Our target is an ABM domain-containing protein from Actinomycetota, and the sequence we use may be just one domain of it. The site is a largely helical surface with an adjoining loop, and the binder facing it is a nanobody.

Here is the target: MLAIARFNVALGNAAHFEAELSVALEALSQCAGFVKGEIGQNLDESSLWTLVTHWENVGSYRRALSNNNVKMNAIPLLAQAIDEPGAYEKPYSE

And here is the starting nanobody: EVQLVESGGGLVQPGGSLRLSCAASGFDFRYLDMGWFRQAPGQEREFVALIKRRDGSTDYEDSAKGRFTISRDNAKNTVYLQMNSLKPEDTGVYFCAASWGLTRSASPMLYWGQGTQVTVSS

Predicted starting complex, target first:
């Protein structure tokens, strides 16, 4: 399971945002079922950032969003993400 | 964990009105998109209405437009569905739904209440 959040970040806020994003990723990484996470800045549009996280399943991701540490340290940042569907799973037919 | 408790369902005659309520707990309500789905016997859950957390913008399925109004009270952690001009086709179990990014789709990302029965018959 894969979760993608994208952010529009004002150029003057990039360093602060990166620090906040790292804190958010750390909080998510402590949850059961977390696999890995990646932060990216778009190569063509430097104000566009992404957080990509991998989870064992949808259930582990949903539980992570309700975790107290995640609610304090990640949710306020994730709430600023571009309003778009971010939850994905493998399109596998077996 | 997000917990959702619906109330306000019942039996009503065609043309009548009901107001559904859904109380949310276990998450900061300001970060939740809220909505309503309904399920008729033998059918899948169908989208009825949603209200976004950010700007309070709303969306409705076509048959609900002009008859149903979704609203939210962040001070009470509650979402409402005002249903007017009810029709027999509106009969079903109405589920409160919450999500981080709610859409028209019933997806595995949704948190669900237990449902409240709405019956519209003469």
């Amino acid at each position: 399971m894969l979760a993608i959040a994208r952010f529009n970040v004002a150029l003057g806020n990039a360093a602060h945002f990166e620090a906040e994003l790292s804190v958010a990723l750390e909080a998510l990484s402590q949850c059961a079922g977390f696999v890995k996470g990646e932060i990216g800045q778009n190569l063509d549009e430097s104000s566009l950032w992404t957080l990509v996280t991998h989870w064992e399943n949808v259930g582990s991701y949903r539980r992570a969003l309700s975790n107290n540490n995640v609610k304090m340290n990640a949710i306020p940042l994730l709430a600023q993400a571009i309003d778009e569907p971010g939850a994905y799973e493998k399109p596998y037919s077996e | 964990e997000v917990q959702l408790v619906e109330s306000g369902g019942g039996l009503v005659q065609p043309g009548g009105s009901l107001r559904l309520s859904c109380a949310a707990s276990g998450f900061d309500f300001r970060y939740l998109d809220m909505g309503w789905f309904r399920q008729a016997p033998g059918q899948e859950r169908e989208f009825v209405a949603l209200i976004k957390r950010r700007d309070g913008s709303t969306d409705y399925e076509d048959s609900a437009k002009g008859r149903f109004t979704i609203s939210r009270d962040n001070a009470k952690n509650t979402v409402y569905l005002q249903m007017n001009s009810l029709k027999p086709e509106d009969t079903g179990v109405y589920f409160c739904a919450a999500s981080w990014g709610l859409t028209r789709s019933a997806s595995p990302m949704l948190y669900w209440g237990q449902g409240t029965q709405v019956t519209v018959s003469s």

Numbering is sequential along each chain, with no antibody scheme applied. Every structure and every effect on binding here is computed rather than measured.

The target's helices offer hydrophobic side chains, including Leu65, Ile75, Leu78 and Ala79, along with the positively charged Arg62 and Lys71. Its loop carries the acidic Asp83 and Glu84, followed by Pro85. Each round changes the best nanobody so far, which we call the reference, and is compared with it.

We begin with tryptophan in place of Phe27 and leucine in place of Tyr111. Phe27, in CDR1, rests against the target's Lys71 and Ile75. Tyr111, in CDR3, lies against target Arg62 and hydrogen-bonds to its backbone. The result is a large predicted loss. The variant cannot be placed reliably on the target, and we cannot separate the two changes.

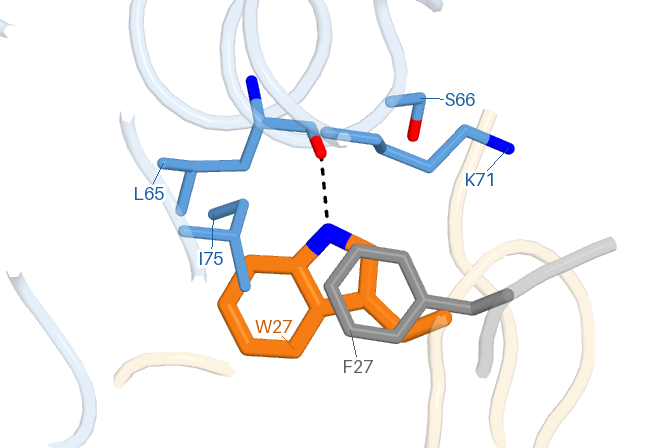
Tryptophan (orange) in place of Phe27 (gray), with target Leu65, Ser66, Lys71 and Ile75 in blue. Here and below, any dashes link polar atoms that lie close in one sampled model; the description keeps to bonds found in a majority of the models.

Round two puts glutamine in place of Tyr111, that same partner of target Arg62. Predicted binding is much weaker, with no dependable pose. Glutamine can form hydrogen bonds too, so perhaps what this design misses is the flat ring against the arginine.

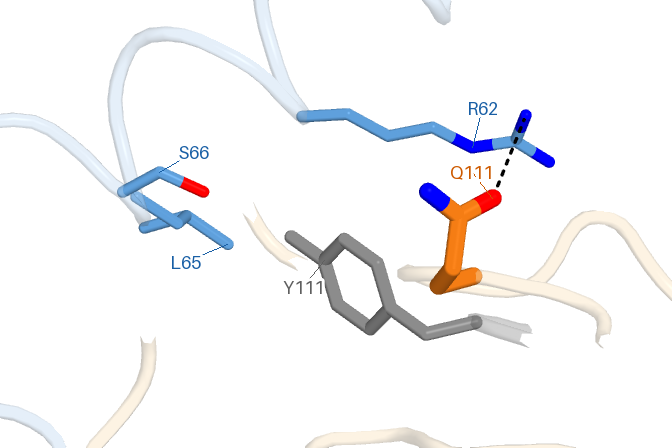
Glutamine in place of Tyr111, with target Arg62, Leu65 and Ser66.

Next comes isoleucine in place of Met109, a CDR3 residue nestled against the target's Tyr61, Arg62 and Ala87. The modelled interaction gets far weaker, and the pose becomes uncertain. Both residues are hydrophobic, but a branched side chain may not fit where slender, flexible methionine does.

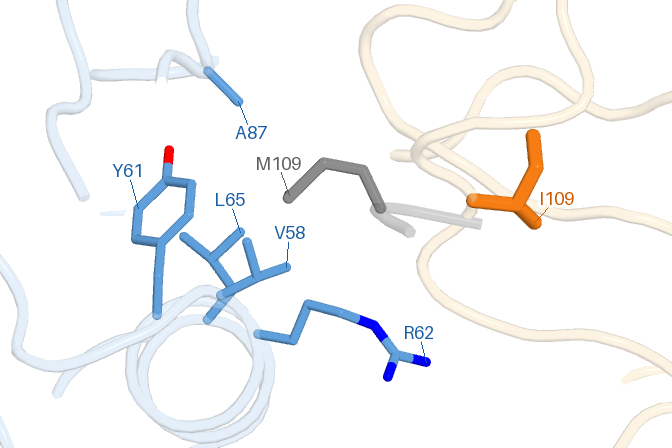
Isoleucine in place of Met109, overlaid on the reference pose with target Tyr61, Arg62 and Ala87.

Round four pairs tyrosine in place of Arg53 with isoleucine in place of Leu110. Arg53, in CDR2, hydrogen-bonds to the backbone of target Ala79, while Leu110, in CDR3, bonds through its own backbone to target Arg62. We get a predicted loss. Without a trustworthy pose, we cannot trace it to either change.

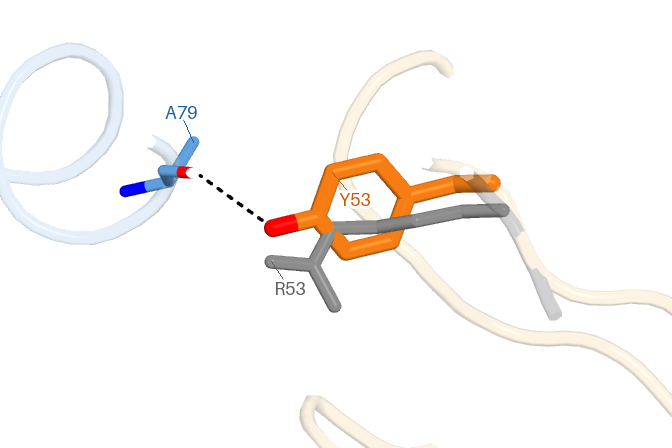
Tyrosine in place of Arg53, with target Ala79.

Now take alanine in place of Asp28, a CDR1 residue that makes no consistent contact with the target. Predicted binding is weaker, and the placement is unsure. The contacts do not explain this, though the aspartate might help shape its loop.

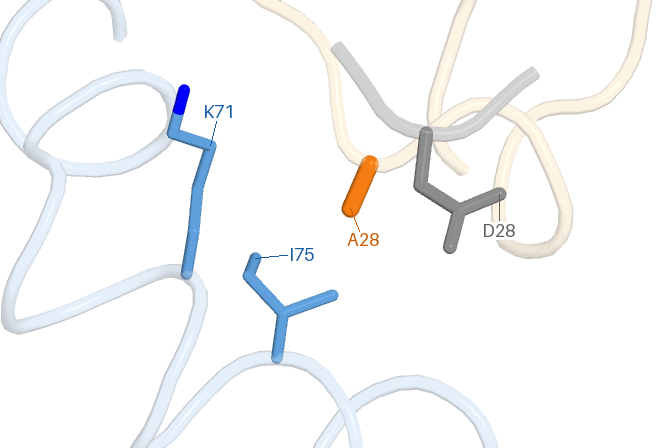
Alanine in place of Asp28, with target Lys71 and Ile75.

In round six we have leucine in place of Tyr31 and leucine in place of Thr103. Tyr31, in CDR1, covers the target's Ile75 and Ala79, and Thr103, in CDR3, only grazes its Pro85. The predicted loss is large, and no clear binding mode emerges. Losing a broad ring from the hydrophobic patch is a plausible cause, but either change could contribute.

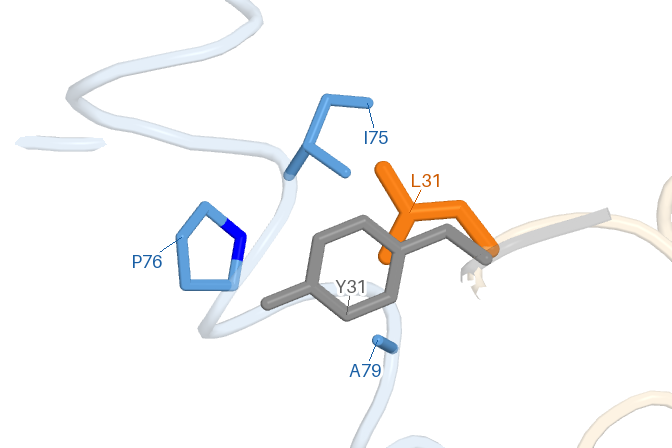
Leucine in place of Tyr31, overlaid on the reference pose with target Ile75, Pro76 and Ala79.

What about tyrosine in place of Met109, against the target's Tyr61, Arg62 and Ala87? Predicted binding is far weaker, and the complex is left poorly defined. Since both a branched residue and a ring fare badly, this spot seems to select for methionine's shape.

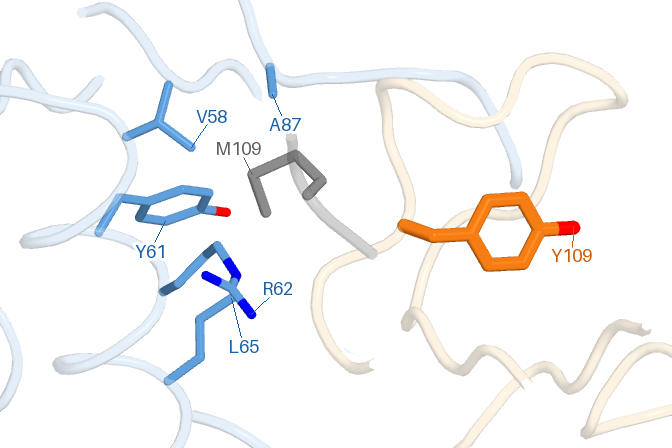
Tyrosine in place of Met109, overlaid on the reference pose with target Tyr61, Arg62 and Ala87.

Round eight brings glutamate in place of Phe27, which leans on target Lys71 and Ile75, and leucine in place of Arg53, which bonds to the backbone of target Ala79. The modelled interaction gets much weaker. We have no reliable pose to read, but a charge would probably suit the isoleucine poorly, and leucine's side chain cannot donate a hydrogen bond.

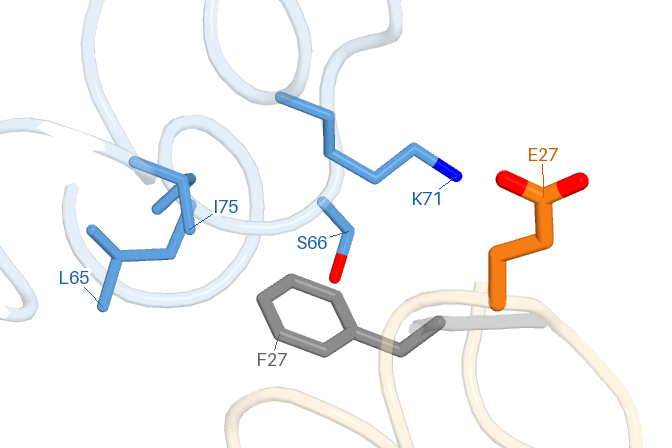
Glutamate in place of Phe27, overlaid on the reference pose with target Lys71 and Ile75.

Round nine puts tyrosine in place of Gly101, a CDR3 residue with no lasting hold on the target. This gives a large predicted gain. The new ring lies along the target's Asp83, Glu84 and Pro85. Binder Arg54 also gains a salt bridge to that aspartate, and binder Asp33 no longer holds its negative charge close to it. Added packing and better charge pairing probably both help. This variant becomes the reference.

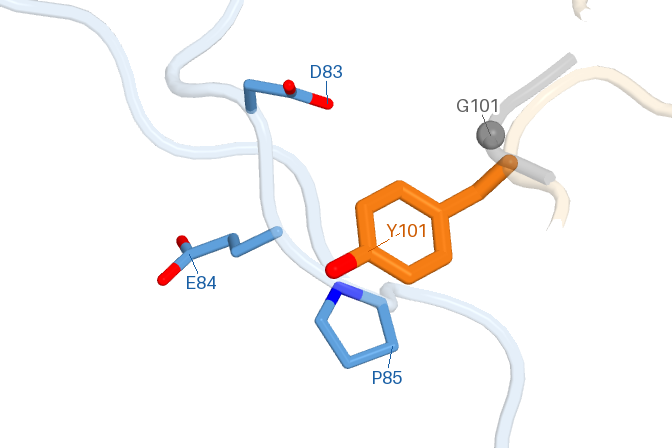
Tyrosine in place of Gly101, with target Asp83, Glu84 and Pro85.

We move to threonine in place of Leu110, which in this reference just brushes target Arg62. Predicted binding is stronger, so the change stays. Thr110 makes a backbone hydrogen bond to that arginine, while binder Tyr111 loses its bond there, and binder Trp100 now reaches target Leu65. The benefit may come from CDR3 settling differently, since the new bond does not use threonine's side chain.

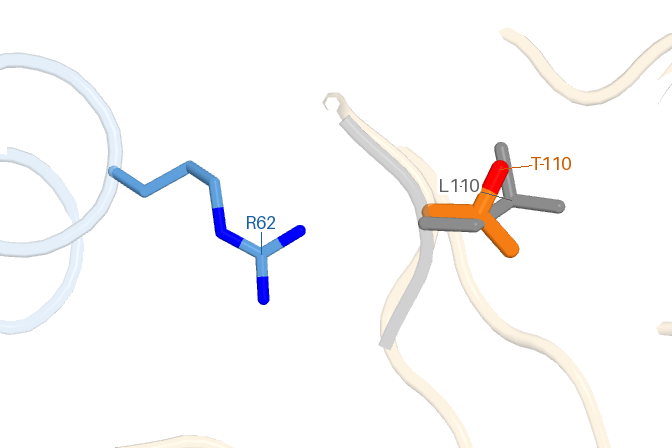
Threonine in place of Leu110, with target Arg62.

Round eleven combines lysine in place of Arg53 with glutamine in place of Trp100. Arg53 touches and hydrogen-bonds to target Ala79, and Trp100, in CDR3, spans the target's Leu65, Ile75 and Ala79. A large predicted loss follows. Lys53 finds a salt bridge with target Asp83, but Gln100 merely skims the surface. Binder Phe27 picks up target Leu65, and binder Tyr111 recovers its hydrogen bond. These gains apparently cannot repay what the two original side chains supplied.

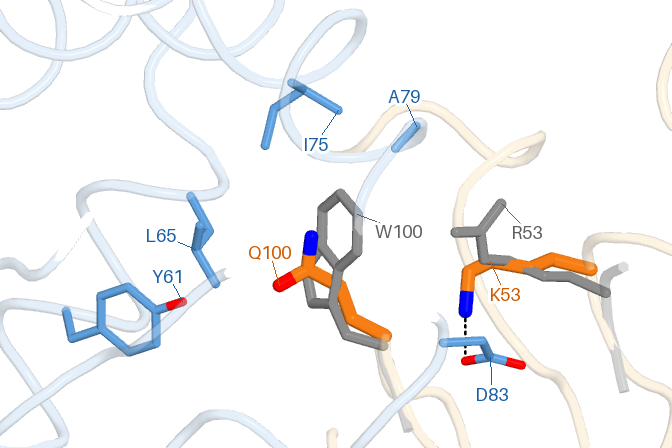
Glutamine in place of Trp100 and lysine in place of Arg53, with target Leu65, Ile75, Ala79 and Asp83.

Then we have phenylalanine in place of Leu32 and glutamine in place of Tyr111. Leu32, in CDR1, has no regular target partner, and Tyr111 rests on target Arg62. The modelled interaction gets stronger, and both changes enter the reference. Phe32 meets target Leu65, Gln111 stays against the arginine, and binder Met109 adds target Val58. Meanwhile the binder's Gly26 and Thr110 lose their backbone hydrogen bonds, and its Phe27 leaves target Ile75.

Remember that this glutamine alone gives a large predicted loss in round two. The new hydrophobic contact may compensate, or the remodelled CDR3 may tolerate glutamine better. This pair cannot tell us which.

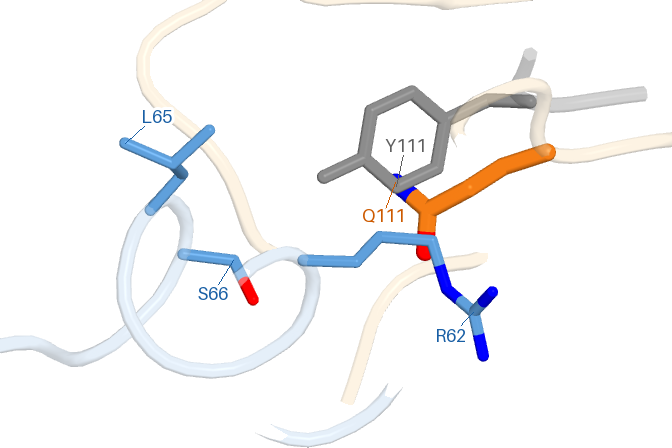
Glutamine in place of Tyr111, with target Arg62, Leu65 and Ser66.

Round thirteen tries glycine in place of Arg53, which still sits against target Ala79 and bonds to its backbone. Predicted binding is much weaker, and the nanobody finds no settled position. Here the arginine is changed alone, which suggests that its reach and hydrogen bonding matter, although glycine may also loosen CDR2.

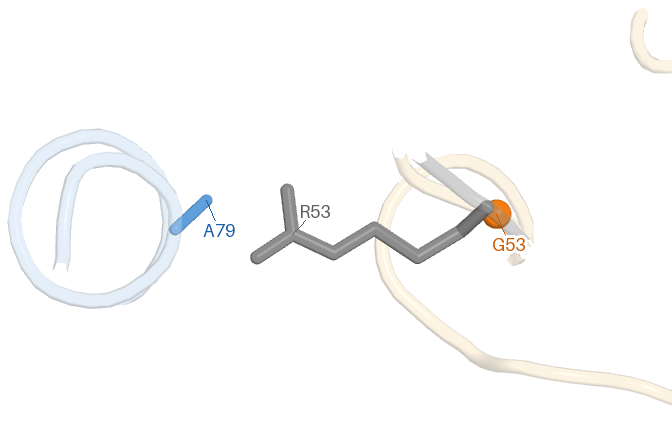
Glycine in place of Arg53, overlaid on the reference pose with target Ala79.

Consider phenylalanine in place of Trp100, which now covers the target's Leu65, Ile75, Leu78 and Ala79. The outcome is a large predicted loss. Phenylalanine keeps those partners, and the binder's Val2, Gly26 and Tyr31 even add contacts, though its Phe32 loses target Leu65. The contacts alone hardly explain so large an effect. Tryptophan's bigger ring may fill the patch more completely.

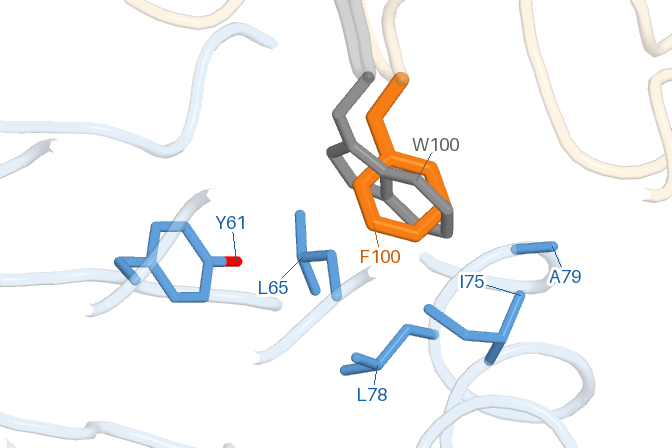
Phenylalanine in place of Trp100, with target Leu65, Ile75, Leu78 and Ala79.

Round fifteen has proline in place of Phe32, the neighbour of target Leu65, and arginine in place of Tyr101, which lies along target Asp83, Glu84 and Pro85. The modelled interaction gets far weaker, leaving no credible pose. Arginine might seem a natural match for an acidic loop, but it may pack less well than the ring, and proline may distort CDR1. Either could be responsible.

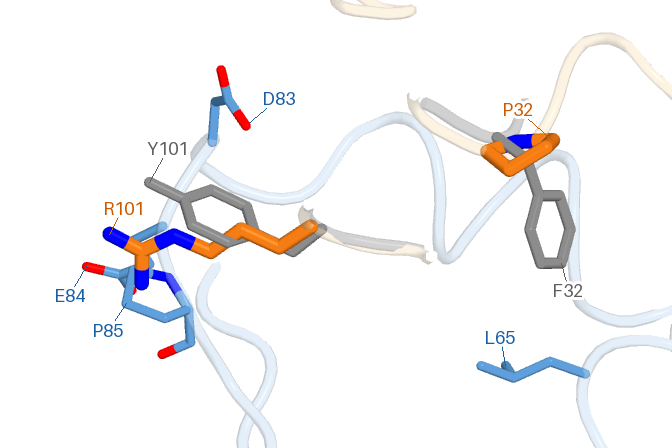
Arginine in place of Tyr101 and proline in place of Phe32, overlaid on the reference pose with target Leu65, Asp83, Glu84 and Pro85.

Next is serine in place of Arg54, a CDR2 residue that bonds to the backbone of target Ala81 and rests against target Asp83. Predicted binding is essentially unchanged, and the reference stays. Serine hydrogen-bonds to that aspartate, so one polar contact seems to stand in for another.

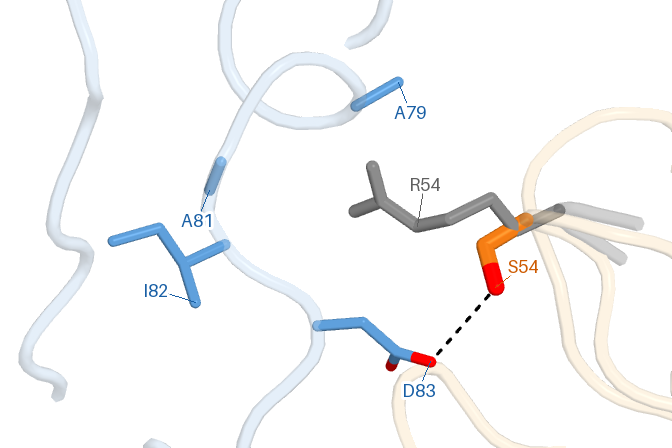
Serine in place of Arg54, with target Ala81 and Asp83.

Round seventeen takes alanine in place of Met109 and tyrosine in place of Gln111. Met109 touches the target's Val58, Tyr61, Arg62 and Ala87, and Gln111 touches the same arginine. We see a large predicted loss. Tyr111 lies against that arginine and hydrogen-bonds to its backbone and to target Ser66, but Ala109 scarcely reaches target Val58 and Arg62. Lost methionine packing is the likelier cause, given the other changes at that position, though this round does not isolate it.

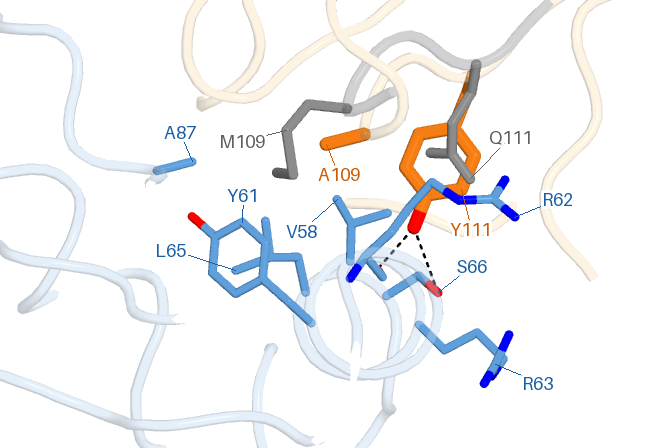
Alanine in place of Met109 and tyrosine in place of Gln111, with target Val58, Tyr61, Arg62, Ser66 and Ala87.

So the best design in the series is the reference from round twelve, carrying Phe32, Tyr101, Thr110 and Gln111. Its predicted binding is far stronger than the starting nanobody's, and its interface is modelled with confidence.

Here is its sequence: EVQLVESGGGLVQPGGSLRLSCAASGFDFRYFDMGWFRQAPGQEREFVALIKRRDGSTDYEDSAKGRFTISRDNAKNTVYLQMNSLKPEDTGVYFCAASWYLTRSASPMTQWGQGTQVTVSS

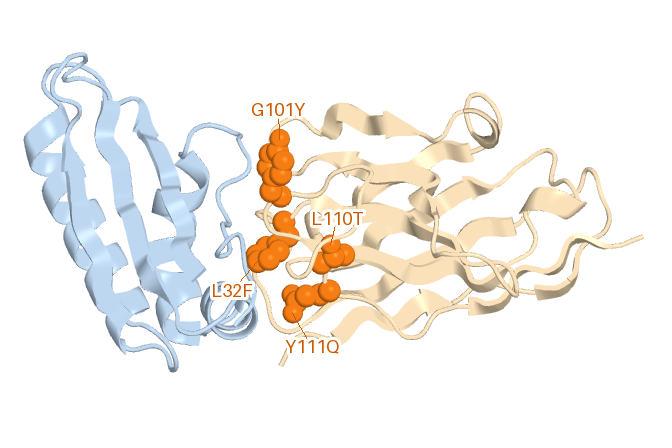
The whole final complex, with the target pale blue, the binder pale orange and the side chains that differ from the start as orange spheres.

What, then, does this target want? On its hydrophobic patch of Leu65, Ile75, Leu78 and Ala79, the predictions favor large aromatics: tryptophan at binder position 100, accompanied by the binder's Tyr31 and Phe32. Along the target's loop from Asp83 to Pro85, they favor tyrosine at binder position 101, with binder Lys52 supplying a salt bridge. They also favor a flexible methionine at binder position 109, against target Tyr61 and Arg62, and arginine at binder position 53, reaching the backbone of target Ala79.

Elsewhere on the binder there is more latitude. Position 54 takes arginine or serine, position 110 does better with threonine than with leucine, and glutamine at 111 depends on its company. The predictions argue against shrinking Trp100, putting a branched or aromatic residue in place of Met109, or giving up Arg53. Even a change that looks conservative can bring a large predicted loss at this site.